# A nanobody against holo-[acyl-carrier-protein] synthase

The surface this nanobody covers on bacterial holo-[acyl-carrier-protein] synthase is mostly helical, with nonpolar and aromatic side chains lying among charged ones. All structures and binding outcomes here are computed predictions rather than measurements.

Target sequence: MLTENNLFIGTDIVEIERIKHSIHNYGVKFLEKIFTPIEIKYCYDKKNCYLHFAGRFAAKESIKKAIFSSKIINQIDFRSIEIVNDSHGVPVVRVNETLKIKNSQLSISHEKKYAVAFALLTI

Starting nanobody: QVQLQESGGGLVQPGGSLRLSCAASGDVSSIFLQGWYRQSPGKQRELVATILIPAGGDHVYSVKGRFTISRENAKNAWYLQMNSLKPEDTGVYYCHAAFLSSGESWGQGTQVTVSS

Backbone model:
Amino acid sequence: MLTENNLFIGTDIVEIERIKHSIHNYGVKFLEKIFTPIEIKYCYDKKNCYLHFAGRFAAKESIKKAIFSSKIINQIDFRSIEIVNDSHGVPVVRVNETLKIKNSQLSISHEKKYAVAFALLTI
Amino acid sequence: QVQLQESGGGLVQPGGSLRLSCAASGDVSSIFLQGWYRQSPGKQRELVATILIPAGGDHVYSVKGRFTISRENAKNAWYLQMNSLKPEDTGVYYCHAAFLSSGESWGQGTQVTVSS
């Protein structure tokens, strides 16, 4: 079934305190290893910035898992996956054009302690 | 550009306290991460404490139970309160700032010596 071979999913759940501890333990090295400057500014401008950093991290992990399930590559840098929000606040995935991803859908949800993300890629 | 200057270091007996201050000059509005590093004799520089500075408000974080990092928005300053000091805390303490543009700035360092 050709259409069934083109859909790949990924999900991830992140404890917000884990992100906070990583920032406290590694400082700017952690942030710049994982997030793009655009993502850092977006999350920093939010009142609960740790929650938004955790959501972005979960989103990037979800996208990585979906990409790895497709077997087009087996390693991708966190910063080569960029999550931005459109004018309606919907998260949009930006990745290297060489991956030839036809479509992507991303959902991020938060609670007091956790962020969770779900990614669906068409390749 | 941002320049950082530490103050408040010195000689203190074990069990004593010190409060380090970092004064920032220049465009401090671009700073998103403020912190303190230390370099002990014979060791590499290590992160002591850091905070993400969201817009507005003063913030206090306790690190290792003996140290507290705080900031004072009105003065463009942040502080490291060090209590119950031990000889192992001896070293040069550097204030540190990271910018949204991916740059960093460092102070010149202030000596903290904890000995009997």

Residues are numbered sequentially along each chain, without an antibody numbering scheme. Each candidate is made from the best design so far and compared with it.

## L52Y

The binder's Leu52, in CDR2, rests against target Ile23, Tyr44, Cys49, Tyr50 and Phe53. How does tyrosine fare there?

The candidate ranks far lower, with no reliable binding pose. This largely nonpolar pocket may lack room for a rigid ring and its hydroxyl. Leucine stays.

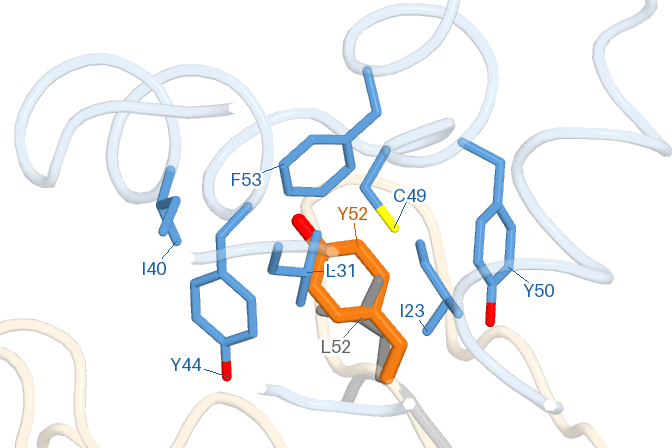
L52Y is overlaid on the earlier pose near Ile23, Tyr44 and Phe53, with the old side chain gray, the new one orange and target residues blue. Throughout, dashed lines are the polar contacts of just the one model drawn; the description keeps to bonds found in a majority of the models.

## F32Y, T50A and A98I

Binder Phe32 in CDR1 contacts target Leu31, Ile40 and Tyr44, while Thr50 in CDR2 meets His24 and Ala98 in CDR3 meets Val28. What happens when they become tyrosine, alanine and isoleucine?

The predicted loss is large, and the placement becomes uncertain. This candidate alone cannot show which mutation is responsible, and none is kept.

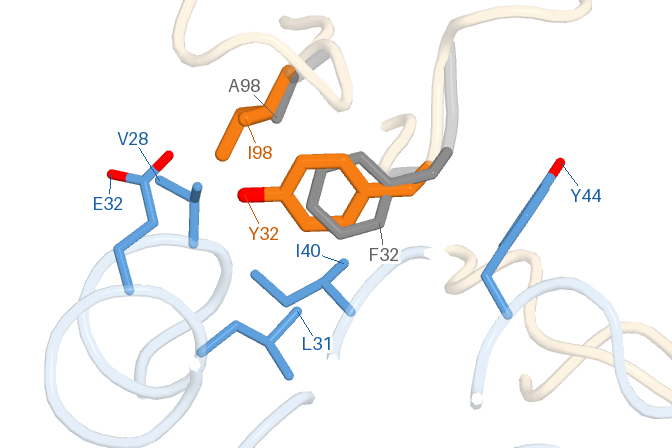
F32Y and A98I are overlaid on the earlier pose near Val28, Leu31, Glu32 and Ile40.

## L33W

In CDR1, the binder's Leu33 lies against target Gly27, Val28 and Leu31. What does tryptophan do here?

The modelled interaction gets much weaker, leaving no trustworthy pose. Leucine sits close to the target backbone at Gly27, where an indole probably cannot fit, so it is retained.

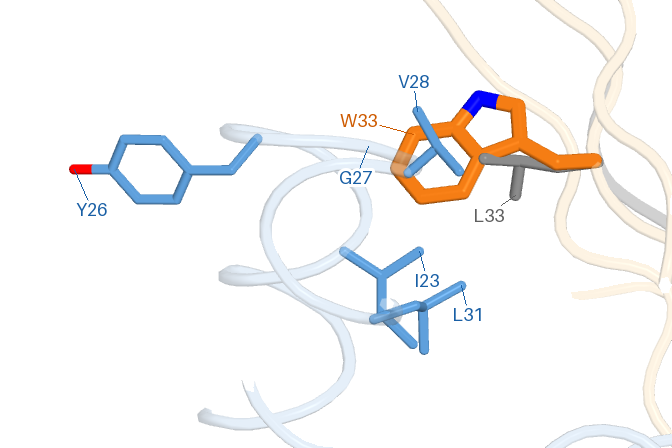
L33W is overlaid on the earlier pose beside Gly27, Val28 and Leu31.

## T50H

Binder Thr50 touches target His24. What follows from making it a histidine too?

This candidate ranks far lower and cannot be placed with confidence. Histidines can stack, but the ring may be too large for the space threonine fills. Thr50 remains.

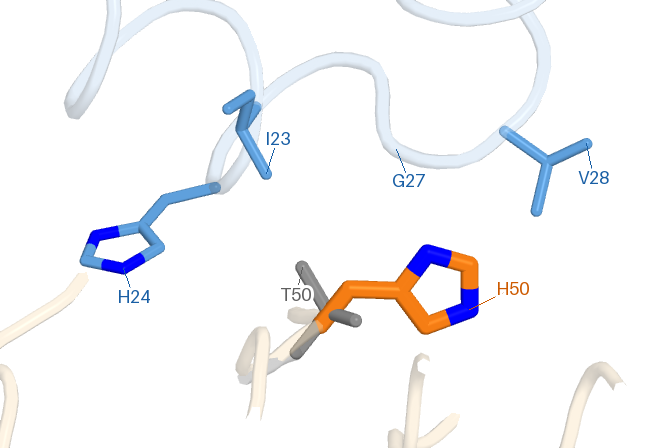
T50H is shown near Ile23, His24 and Gly27.

## L100F

The binder's Leu100, in CDR3, leans on target Lys41 and Tyr44. How does phenylalanine compare?

It brings a predicted gain. Phe100 keeps those contacts and reaches Ile40, while binder His96 now meets target Val28. The broader ring probably covers more of the nonpolar surface, including the hydrocarbon part of the lysine. This becomes the best design so far.

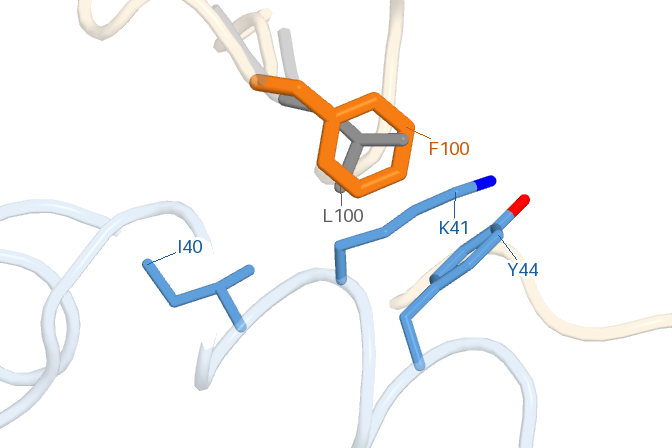
L100F is shown with Ile40, Lys41 and Tyr44.

## S102G

Binder Ser102 in CDR3 only grazes target Glu32, Pro37 and Arg79. What comes of removing its side chain?

The ranking is essentially unchanged. Glycine keeps just a faint contact with Glu32, suggesting that serine contributes little. The mutation is not carried forward.

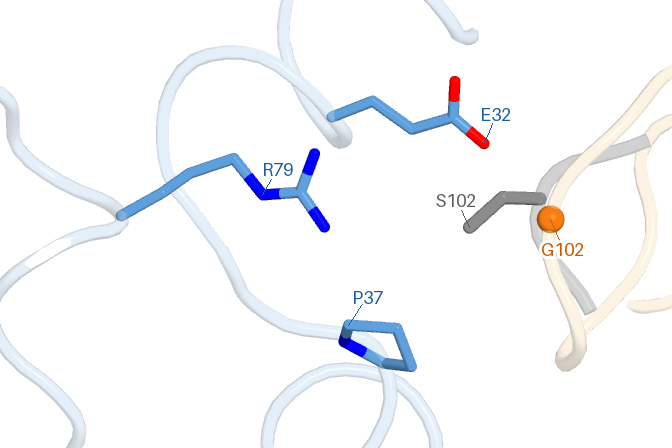
S102G is shown near Glu32, Pro37 and Arg79.

## T50R, L52D and P54S

In the current binder's CDR2, Thr50 contacts target His24, Leu52 contacts Cys49 and Phe53, and Pro54 brushes Tyr44 and Cys49. How do arginine, aspartate and serine fare in their places?

A large predicted loss follows, with no dependable pose. Burying aspartate in a nonpolar pocket is a plausible cost, though the other mutations may matter as much. All are discarded.

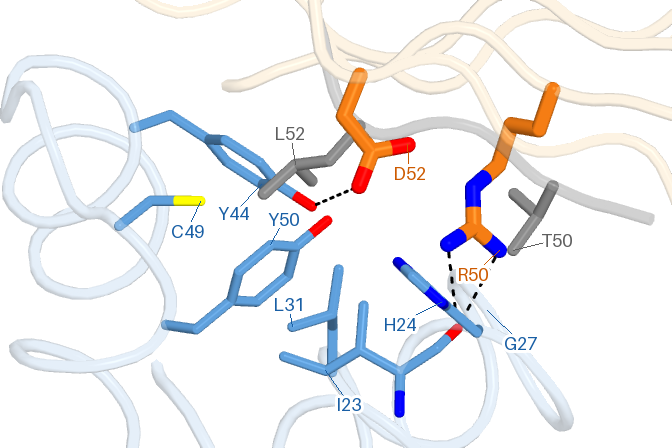
L52D and T50R are shown near Ile23, His24, Tyr44 and Cys49.

## L52W

Binder Leu52 sits against target Cys49 and Phe53. What is the effect of tryptophan?

The candidate ranks far lower, and its binding position is unresolved. Together with L52Y, this suggests that the pocket does not accommodate large aromatics. Leucine is kept.

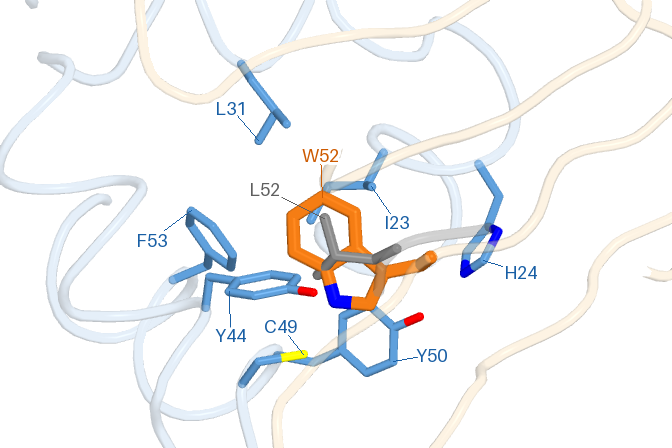
L52W is shown among Ile23, Cys49, Tyr50 and Phe53.

## T50D, L52D and P54L

Binder Thr50 meets target His24, Leu52 meets Cys49 and Phe53, and Pro54 skims Tyr44 and Cys49. What if the first two become aspartate and the proline becomes leucine?

The modelled interaction weakens greatly, and no convincing pose emerges. Burial of charge or altered loop shape could explain it, but the effects cannot be separated. The set is dropped.

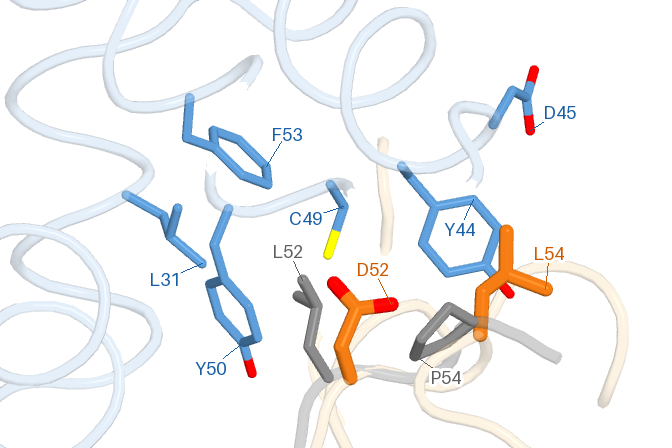
L52D and P54L are overlaid on the earlier pose near Tyr44, Cys49 and Phe53.

## F32Y

The ring of binder Phe32 lies against target Leu31, Ile40 and Tyr44. What does adding a hydroxyl do on its own?

The candidate ranks higher and becomes the best design so far. Tyr32 preserves the ring contacts and forms a hydrogen bond to target Glu32, the likely source of the gain. Binder Leu52 also picks up Tyr44, while His96 and Ala98 lose Val28. The earlier loss involving F32Y therefore probably came from T50A, A98I or the combination.

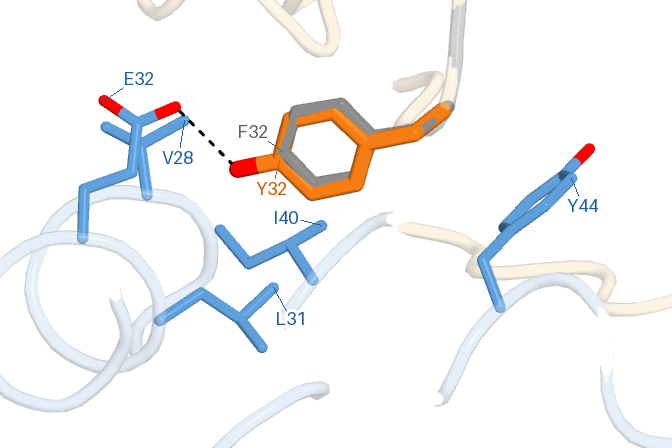
F32Y is shown with Leu31, Glu32, Ile40 and Tyr44.

## Y32Q, P54R and S102Y

Binder Tyr32 contacts target Leu31, Ile40 and Tyr44 and bonds to Glu32. Pro54 rests on Cys49, and Ser102 lightly touches Glu32, Pro37 and Arg79. How do glutamine, arginine and tyrosine do at these respective positions?

The result is a large predicted loss, without a credible pose. Removing the ring at 32 or the proline at 54 could be costly, but no mutation is isolated here. None is adopted.

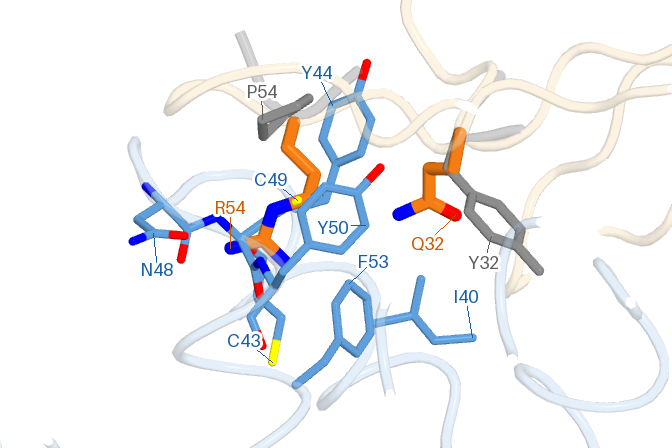
P54R and Y32Q are overlaid on the earlier pose near Ile40, Tyr44 and Cys49.

## Y32G

Binder Tyr32 pairs its contacts on target Leu31, Ile40 and Tyr44 with a hydrogen bond to Glu32. What happens with glycine?

The ranking falls sharply, and the pose is no longer reliable. Glycine offers neither ring nor hydroxyl and may also loosen CDR1. Tyrosine stays.

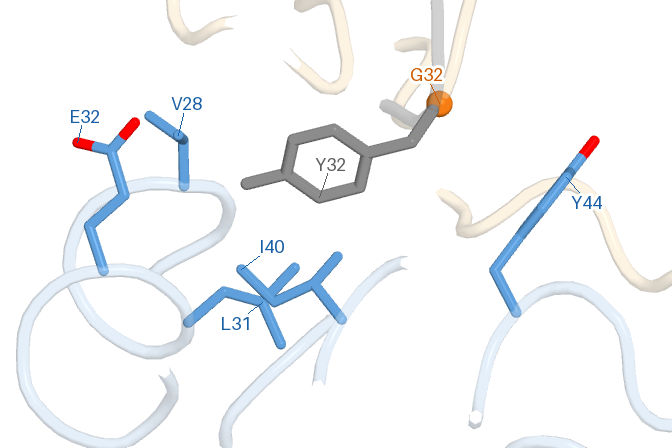
Y32G is shown beside Leu31, Glu32, Ile40 and Tyr44.

## F100Y

Binder Phe100 covers target Ile40, Lys41 and Tyr44. How does a hydroxyl affect this ring?

The modelled interaction gets weaker. Tyr100 holds on to Ile40 and Lys41 but loses Tyr44, although binder Leu52 gains Tyr50. Unlike at position 32, the hydroxyl finds no hydrogen bond with the target and may displace the ring. Phenylalanine is retained.

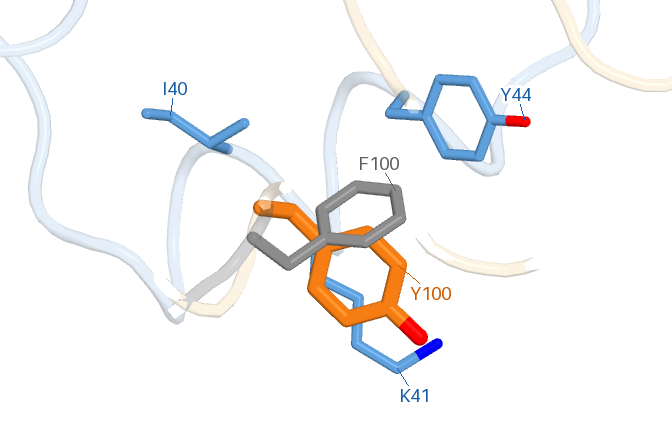
F100Y is shown with Ile40, Lys41 and Tyr44.

## P54S

The binder's Pro54 rests on target Cys49. What does serine alone do there?

It ranks far lower, with no well-defined pose. So modest a contact hardly explains the loss; proline's rigid backbone may help hold CDR2 in shape. Pro54 remains.

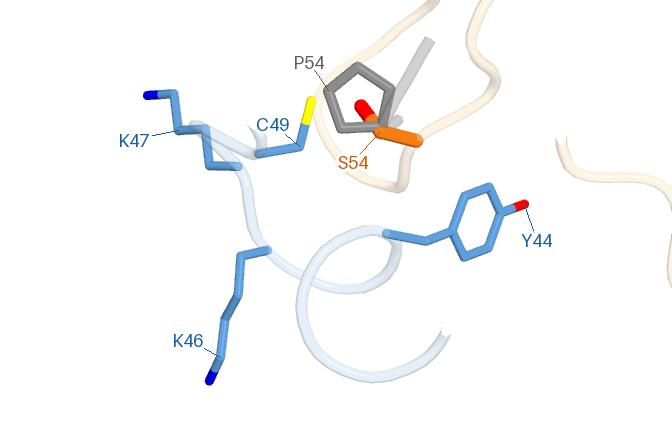
P54S is shown near Tyr44, Lys46, Lys47 and Cys49.

## G103S

Binder Gly103 in CDR3 has no persistent contact with the target. What changes with serine?

The predicted interaction stays about the same. Serine makes no lasting contact either, so the position appears to lie outside the interface. Glycine is left in place.

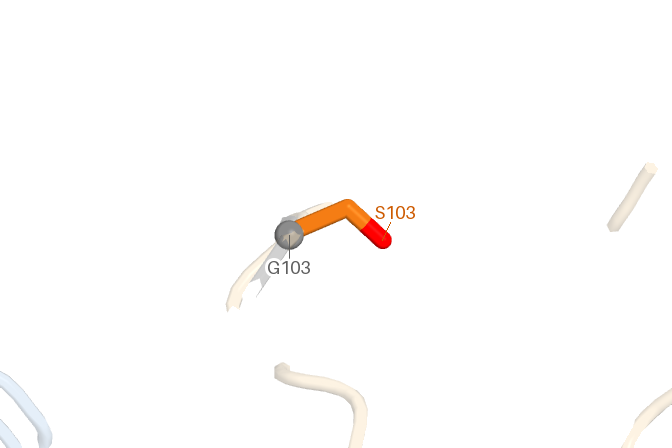
G103S is shown with no target residue close enough to draw.

## I31F, L52N and E104V

Binder Ile31 in CDR1 grazes target Tyr44, and Glu104 in CDR3 grazes Val28. Leu52 nestles among target Ile23, Leu31, Tyr44, Cys49 and Phe53, with a backbone hydrogen bond to Tyr50. How do phenylalanine at 31, asparagine at 52 and valine at 104 fare?

The predicted loss is large. Phe31 makes no steady contact, Val104 meets Val28, and Asn52 trades the pocket contacts for a hydrogen bond to Tyr44. Binder Pro54, Ala55 and His59 gain contacts with target Tyr44, Asp45 and Tyr50, respectively. However, Tyr32 loses its bond to Glu32, Leu33 loses Leu31, and framework Leu47 loses Tyr26.

The binder seems to shift, perhaps because the pocket loses its nonpolar occupant, though the mutations are not separated. All are set aside.

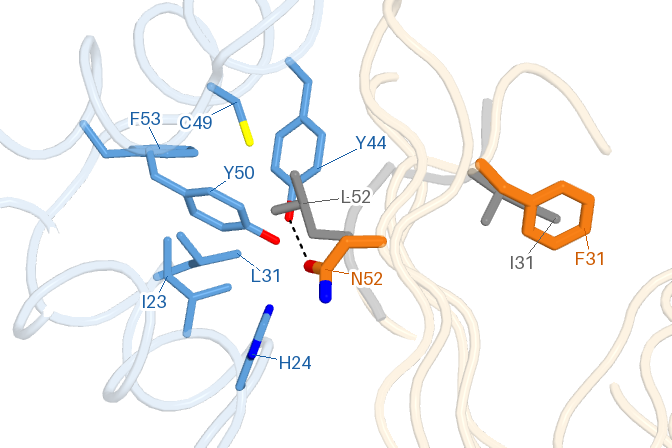
L52N and I31F are shown near Ile23, Tyr44, Tyr50 and Phe53.

## I53A, S102Y and E104H

Binder Ile53 in CDR2 makes a backbone hydrogen bond to target Tyr44. Ser102 just reaches Glu32, Pro37 and Arg79, and Glu104 brushes Val28. What do alanine, tyrosine and histidine bring, respectively?

This candidate ranks higher, and all three mutations are kept. Tyr102 lies against target Glu32, Thr36, Pro37 and Arg79 and hydrogen-bonds to the Phe35 backbone. His104 contacts Val28 and bonds to Glu32. Ala53 only grazes Tyr44, which binder Pro54 now contacts, and Leu33 loses Val28.

Wider coverage by CDR3 plausibly helps, as may removing a negative charge that lay near target Glu32 in the starting design. No single mutation can take the credit.

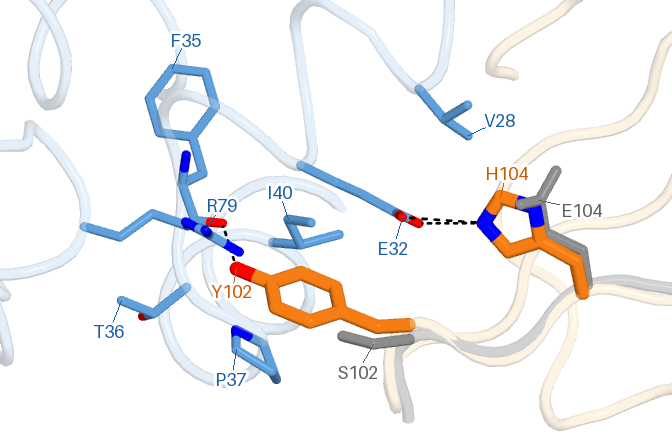
S102Y and E104H are shown with Val28, Glu32, Phe35, Pro37 and Arg79.

## The resulting design

The best design overall carries F32Y, I53A, L100F, S102Y and E104H. It ranks far higher than the starting nanobody, and its predicted interface is confident.

Final sequence: QVQLQESGGGLVQPGGSLRLSCAASGDVSSIYLQGWYRQSPGKQRELVATILAPAGGDHVYSVKGRFTISRENAKNAWYLQMNSLKPEDTGVYYCHAAFFSYGHSWGQGTQVTVSS

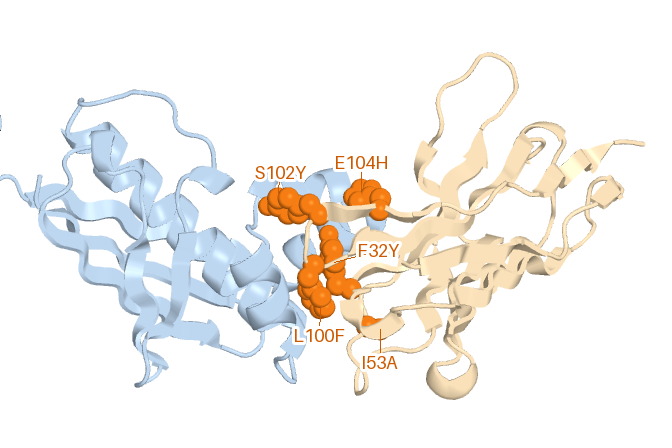
The whole final complex has the target in pale blue, the binder in pale orange and side chains that differ from the start as orange spheres.

## What this target wants from a binder

The predictions favor aromatic rings on the patch around target Ile40 and Tyr44. Tyrosine suits binder position 32, where its hydroxyl reaches target Glu32, while phenylalanine suits position 100, where a hydroxyl finds no target partner.

They also favor keeping the binder's compact side chains: Leu52 in the pocket by target Ile23, Tyr50 and Phe53, Leu33 against Gly27 and Leu31, Thr50 against His24, and Pro54 beside Tyr44. Framework Leu47 and Tyr61 contact target Tyr26 and His24, and binder Asp58 forms a salt bridge with Lys20, though these positions are not varied.

Near target Glu32, the favored design offers hydrogen-bonding rings from Tyr102 and His104, supported only as a set with Ala53. The modelled results argue against bulky rings at binder positions 33, 50 and 52, stripping the side chain at 32, and swapping Pro54 for serine. Less directly, they discourage polar or charged side chains in the pocket that Leu52 fills.